# Fitting a nanobody to the small subunit of exodeoxyribonuclease 7

A helical surface that mixes oily side chains with glutamates poses a chemical problem: a binder must cover the nonpolar parts without stranding polar groups away from water. Here that surface belonged to the exodeoxyribonuclease 7 small subunit from Microbacteriaceae, and the binder was a 125-residue nanobody. Every structure and outcome below came from prediction, and none from measurement.

Target sequence: MASTPSTSRVSPGDAPTAGASTAGVSELSYEQARDELIRVVNDLEQGSSTLEQSLALWERGEALARRCEEWLIGAKARLDAARSASLSAANPGA

Starting nanobody: QVQLVESGGGSVQAGGSLRLSCAASGQTGDIRLMGWFRQAPGKEREGVAALGAKKGRTYYADSVKGRFTVSLDNAKNTVYLQMNSLKPEDTALYYCAAFSRFRITPNLFFMKTYWGQGTQVTVSA

In silico complex, binder last:
């Protein structure tokens, strides 16, 4: 019966997908999200105190992973654009 | 990518037992946590039990402790939920979930939760 206190700050309509477990994730840099994700995964494997805490960590880990993915997709797109520009500059007829 | 297929749901009378199975396929070596969730009509989905894929640590909701047991068969990549002493309030659609880590390079990985389609458990009084 330890389910109630850990979720008291989360609005019923937003839990658990957008509540306290994912606060601030959208503002993290890639390195910040990655480093926290590593800690979340380690905490999950070492053992949280309750199922509710483990599920909150799970949700935060997923949000952090999505944040890392968003960053990597954006970085890949910028790298591909730079490569295309570089290839065009390298092949102007020379 | 991980695919999850649940089975073993059905109807039983109160006090009965069921065993749910969740077979995982695809990139199962990257699964870090597997769990069972349930959702009764008109209610929020809630966690029931979970198991760490590496060290096998188990977690249970207070409402099912002593009645439900989660276990993993690594050879078959299958997690089980043994449900004993079932009560009408255990009636719900039960979902299997896997929290997986996907490595792209030695220093980069993504993480996702994969869900099964669910299996219905109905416990009559």
């Amino acid at each position: 019966m330890a389910s109630t206190p850990s979720t008291s700050r989360v609005s019923p309509g937003d839990a658990p997908t957008a509540g306290a477990s994912t606060a601030g994730v959208s503002e993290l840099s890639y390195e910040q999200a990655r480093d926290e994700l590593i800690r979340v995964v380690n905490d999950l494997e070492q053992g949280s105190s309750t199922l509710e805490q483990s599920l909150a960590l799970w949700e935060r880990g997923e949000a952090l992973a999505r944040r890392c993915e968003e960053w990597l997709i954006g970085a890949k797109a910028r790298l591909d654009a730079a490569r295309s520009a570089s290839l065009s500059a390298a092949n102007p007829g020379a | 990518q991980v695919q999850l297929v649940e089975s073993g749901g059905g109807s039983v009378q109160a006090g009965g037992s069921l065993r749910l199975s969740c077979a995982a396929s695809g990139q199962t070596g990257d699964i870090r946590l597997m769990g069972w969730f349930r959702q009764a009509p008109g209610k929020e989905r809630e966690g029931v039990a979970a198991l760490g894929a590496k060290k096998g640590r188990t977690y249970y909701a207070d409402s099912v402790k002593g009645r439900f047991t989660v276990s993993l068969d690594n050879a078959k990549n299958t997690v089980y939920l043994q449900m004993n002493s079932l009560k009408p309030e255990d009636t719900a659609l039960y979902y299997c979930a896997a929290f997986s880590r996907f490595r792209i390079t030695p220093n980069l990985f993504f993480m996702k939760t994969y869900w099964g389609q669910g299996t219905q458990v109905t416990v009559s009084a």

Numbering is sequential along each chain, not by an antibody scheme. Residues belong to the nanobody unless marked as the target's. Each variant was built on the current lead, initially the starting design, and compared with it.

## Variant 1

With R32→Y/F99→Y/T113→M, the modelled interface deteriorated. In CDR1, R32 had formed a salt bridge with target E45. In CDR3, F99 had rested against target L44, W58, G61 and E62, while T113 hydrogen-bonded to target W58 and E62. Losing the charge and the threonine hydroxyl may have hurt, but no reliable pose emerged to show it.

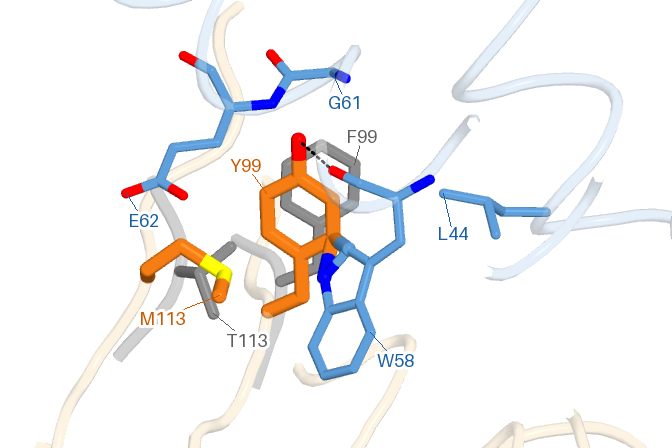
F99→Y and T113→M near target L44, W58 and E62, with old side chains gray, new ones orange and target residues blue. Here and below, any dashes link polar atoms that lie close in one sampled model; the discussion ignores those that don't recur across predictions.

## Variant 2

R32→Q/Y59→F/F109→Y made the modelled interface worse. Y59 in CDR2 had hydrogen-bonded to the backbone of target S48, and F109 in CDR3 had touched target L37 and I38. The substitutions removed a charge, deleted one hydroxyl and added another near oily residues. With the pose uncertain, none could be singled out.

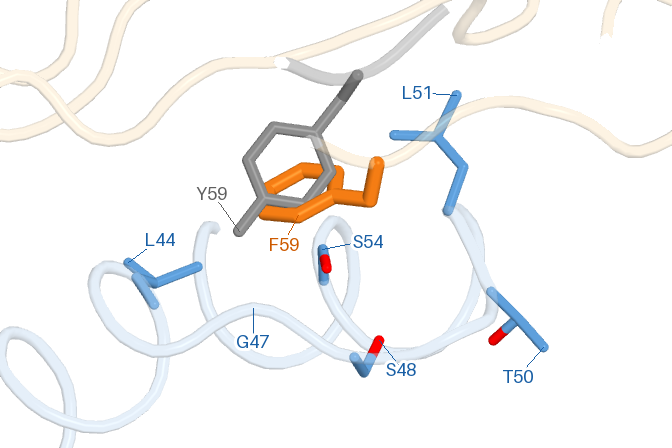
Y59→F near target G47, S48 and L51.

## Variant 3

After R32→N/M34→L/M111→D, the modelled interface deteriorated. M34 in CDR1 had only grazed target W58, but M111 in CDR3 had lain against target L37, V41 and A65. A carboxylate plausibly suited that nonpolar patch poorly, although the cation at 32 was also gone and the complex could not be placed reliably.

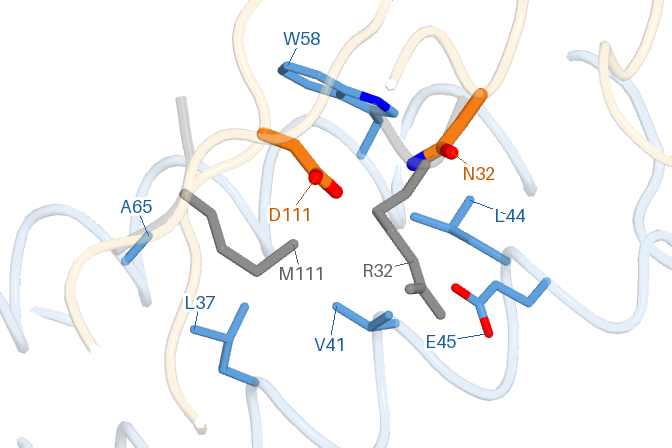
M111→D and R32→N near target L37, V41 and E45.

## Variant 4

R32→K/L33→R/Y59→W led to a poorer modelled interface. Lysine preserved the positive charge, but arginine replaced the CDR1 leucine touching target W58, and tryptophan brought a larger ring to the position beside target S48. No dependable pose was available to separate these effects.

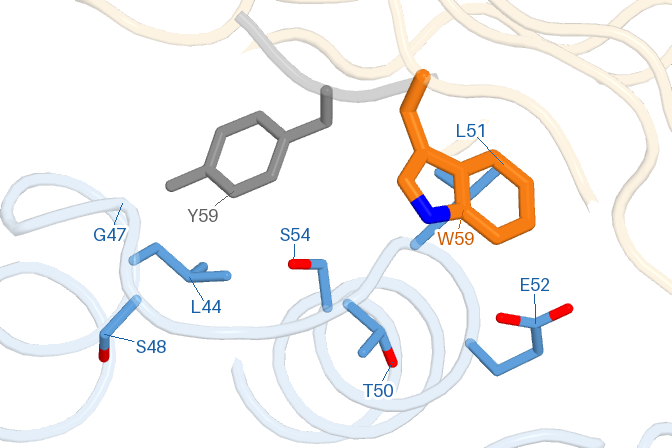
Y59→W near target S48, T50 and L51.

## Variant 5

M34→R/R57→H/F110→W left the modelled interface about the same, so the lead stayed. R34 made no lasting contact. In CDR2, H57 still touched target G47 but lacked the arginine's hydrogen bond to the target S48 backbone. Of target C68, E69 and L72, CDR3 position 110 kept only E69. The pose shifted, with L33 and A97 leaving target W58 and R32 reaching it, so gains may have offset losses.

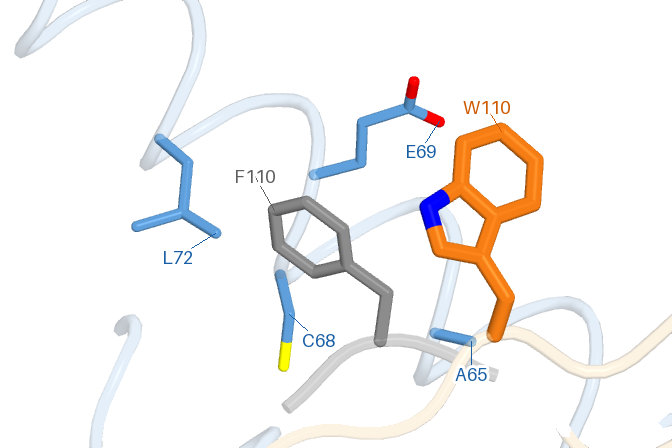
F110→W near target C68, E69 and L72.

## Variant 6

The single substitution M111→L did not appreciably change the modelled interface and was not kept. Leucine retained target L37 and V41 and exchanged target A65 for G61. Elsewhere, R101 gained a salt bridge with target E45, and Y59 lost target G47. The patch apparently accepted either aliphatic side chain.

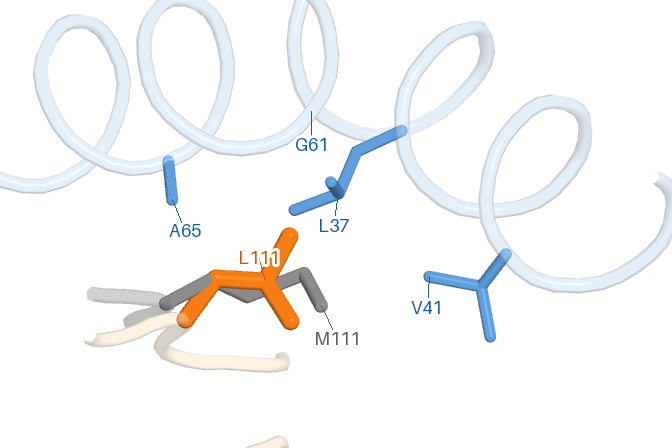
M111→L near target L37, V41, G61 and A65.

## Variant 7

With G35→K/Y59→F/T113→R, the modelled interface worsened. G35 in CDR1 had just brushed target W58, and T113 had hydrogen-bonded to it. Long cations may have crowded that ring, while F59 lacked a hydroxyl to offer target S48. No trustworthy pose resulted, so these remained inferences.

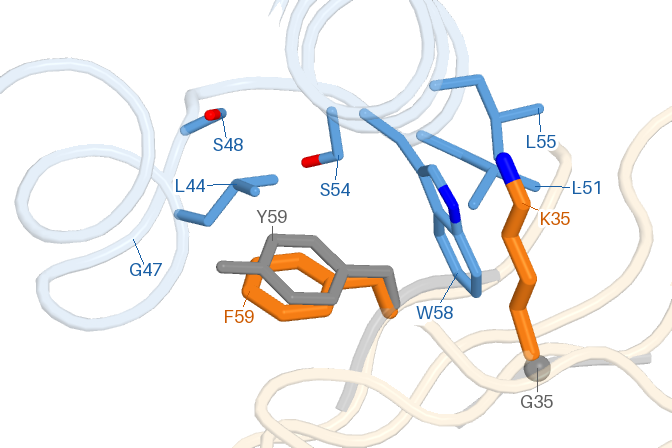
Y59→F and G35→K near target S48, L55 and W58, overlaid on the lead's pose.

## Variant 8

R32→V/A50→W/F99→V caused the modelled interface to deteriorate. Valine could not pair with target E45 and offered less surface than F99 had. In CDR2, a bulky ring replaced an alanine that had skimmed target L51. The pose was too uncertain to apportion blame.

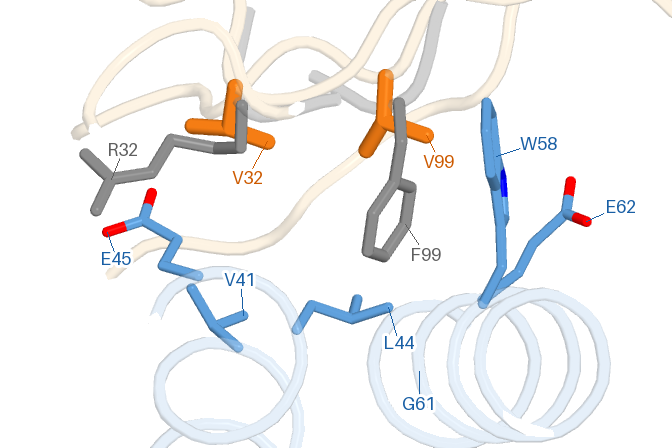
F99→V and R32→V near target L44, E45 and W58, overlaid on the lead's pose.

## Variant 9

After K55→Y in CDR2, the modelled interface was essentially unchanged, and the lead stood. Lysine had scarcely reached target E45 and Q46, whereas tyrosine lay against both, and K54 also gained contact with target E45. More contact alone evidently brought no advantage here.

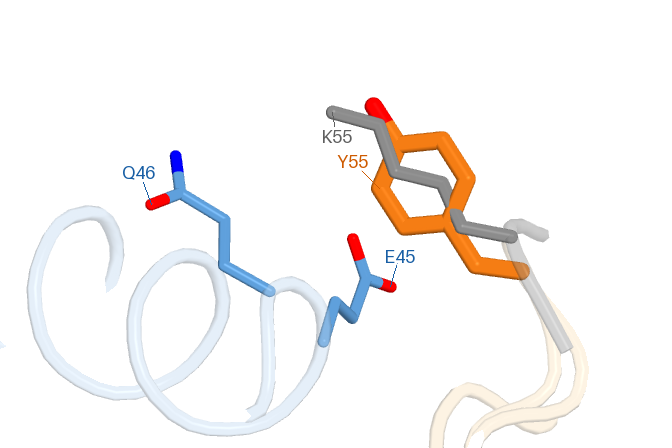
K55→Y beside target E45 and Q46.

## Variant 10

With K55→N, the modelled interface improved, and this variant became the current lead. Asparagine replaced lysine's glancing contact with a hydrogen bond to the backbone of target E45, although Y59 lost target G47 and L108 lost target L72. A short, neutral amide probably suited this helix end, where backbone carbonyls often lack partners.

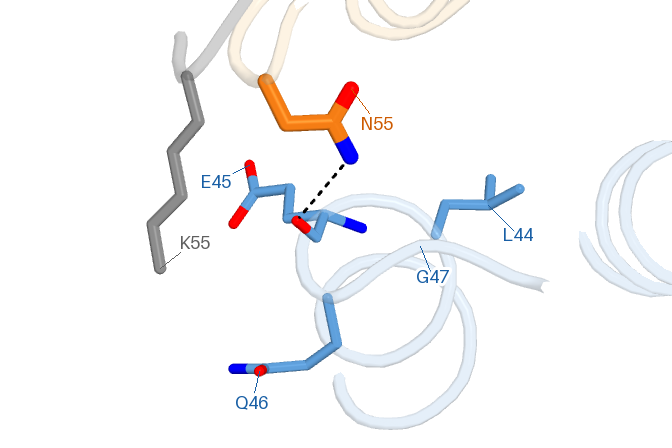
K55→N near target E45, Q46 and G47.

## Variant 11

K112→Q in CDR3 made the modelled interface deteriorate. Lysine had held no stable contact, glutamine just grazed target E62, and M111 gained target G61. These contacts did not explain the result, though the lysine's charge may have helped at a distance near the target's glutamates.

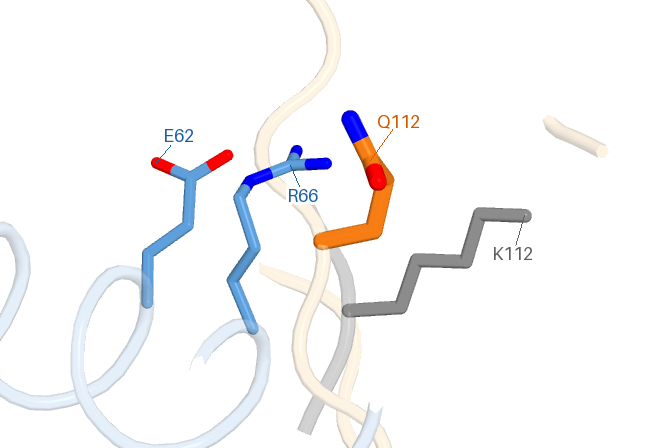
K112→Q near target E62 and R66.

## Variant 12

Under N55→E/R57→Y/K112→T, the modelled interface deteriorated sharply, and no credible pose remained. N55 and R57 had hydrogen-bonded to the target backbone at E45 and S48, respectively. Glutamate could not donate such a bond, and the combination added one negative charge while removing two positive ones, probably a poor match for an acidic target.

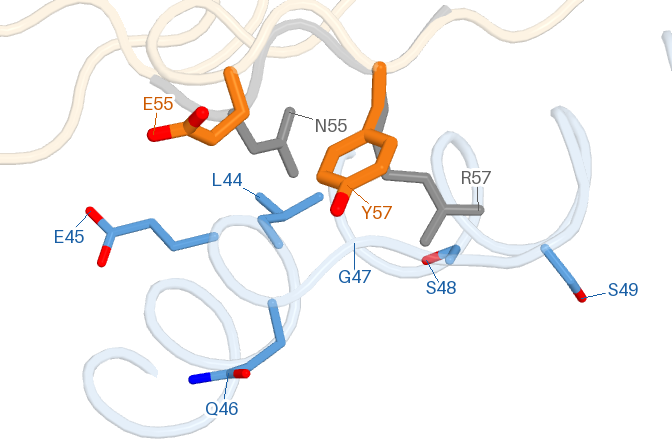
R57→Y and N55→E near target E45, G47 and S48, overlaid on the lead's pose.

## Variant 13

R32→K/R57→N/F109→L improved the modelled interface, and all three were carried forward. K32 kept the salt bridge with target E45 and restored contact with target V41. L109 settled against target L37 and I38, where phenylalanine had by then only brushed target L37. N57 gave up the hydrogen bond to target S48, which was apparently dispensable, and L108 traded target Y30 for L72. Better nonpolar fit may have helped, but no substitution was isolated.

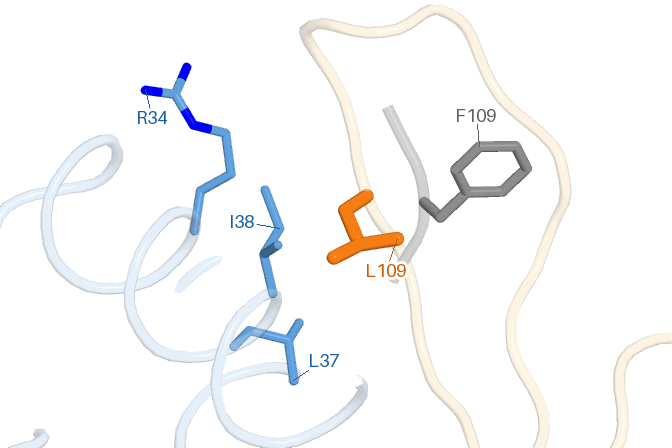
F109→L near target R34, L37 and I38.

## Variant 14

With L33→I/Y59→R/F99→D, the modelled interface became far worse and had no dependable pose. L33 and F99 had both touched target W58, and Y59 had lain along target S48 to L51. Charges replaced both aromatic rings. Aspartate next to target L44, W58 and E62 was a plausible culprit, though not a proven one.

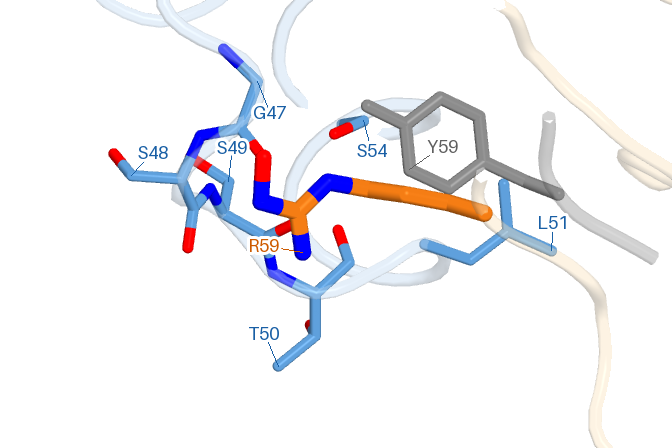
Y59→R near target S48, S49, T50 and L51.

## Variant 15

F99→L alone made the modelled interface deteriorate. Phenylalanine had spanned target L44, W58, G61 and E62, whereas leucine reached only target W58. A new contact between M111 and target A65 did not compensate. Hydrophobicity seemed insufficient here without the ring's breadth.

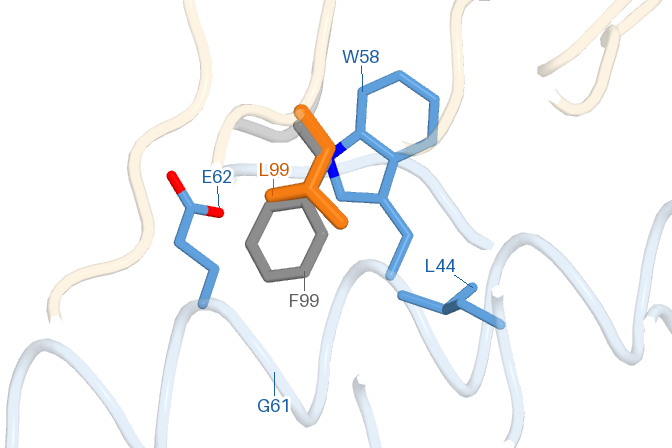
F99→L near target L44, W58, G61 and E62.

## Variant 16

After L33→A/L109→N/T113→S, the modelled interface deteriorated markedly. Alanine and serine both trimmed side chains that had touched target W58, although serine kept a hydroxyl. Asparagine replaced the leucine beside target L37 and I38. Lost nonpolar surface was a likely cause, but no reliable pose confirmed it.

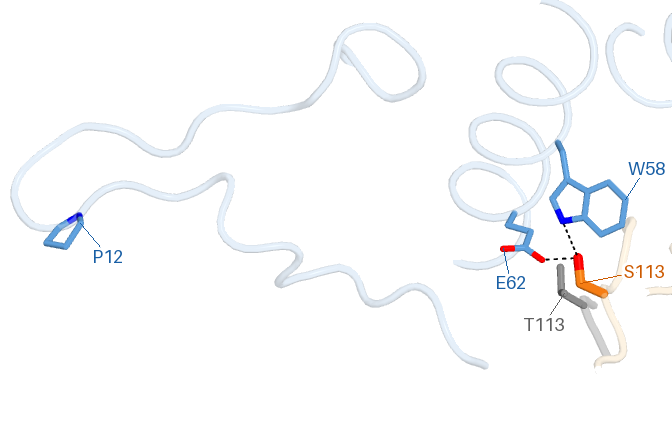
T113→S near target P12, W58 and E62.

## Variant 17

With T105→G/L109→F/F110→T, all in CDR3, the modelled interface improved, giving a new lead. Position 105 had no lasting contact before or after. The restored F109 lost leucine's contacts with target L37 and I38, and T110 only grazed target L37 and A65, whereas F110 had touched target L72. The contacts did not explain the gain; glycine and a smaller residue at 110 may have let the loop settle differently.

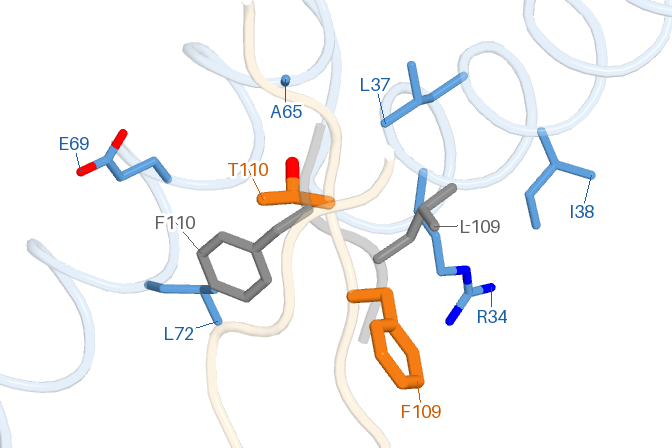
L109→F and F110→T near target L37, I38, A65 and L72.

## The final design

Variant 17 was the best overall, differing from the start by R32→K/K55→N/R57→N/T105→G/F110→T. Its modelled interface was far better than the starting one, though predicted with only moderate confidence.

Final nanobody: QVQLVESGGGSVQAGGSLRLSCAASGQTGDIKLMGWFRQAPGKEREGVAALGAKNGNTYYADSVKGRFTVSLDNAKNTVYLQMNSLKPEDTALYYCAAFSRFRIGPNLFTMKTYWGQGTQVTVSA

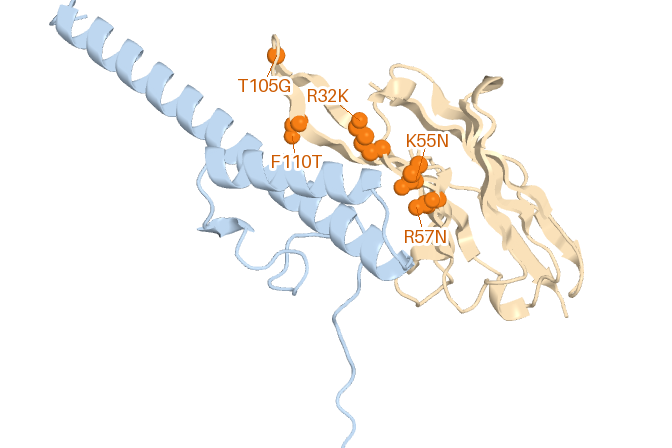
The final complex, with the target pale blue, the nanobody pale orange and side chains differing from the start as orange spheres.

## What this target wants from a binder

The predictions favored a mostly nonpolar cradle around target W58, made of L33, framework F37, A97, F99 and T113, with the threonine also hydrogen-bonding to target W58 and E62. Phenylalanine at 99 was directly supported by a single substitution. Position 111 accepted methionine or leucine against target L37 and V41.

Around this core, the models favored a cation at 32 for target E45, asparagine at 55 for that residue's backbone, and tyrosine at 59 for the target S48 backbone. Positions 32 and 59 were changed only in combinations, so their evidence was weaker. In the final model, framework R45 also paired with target D14, while F37 and W115 touched target P12. Position 57 and the 109–110 pair appeared more forgiving, and large contacts there were not required.

The predictions argued against shrinking F99 or neutralizing K112. More tentatively, they disfavored putting charges into the nonpolar core, crowding or trimming the residues around target W58, and placing an acid beside target E45.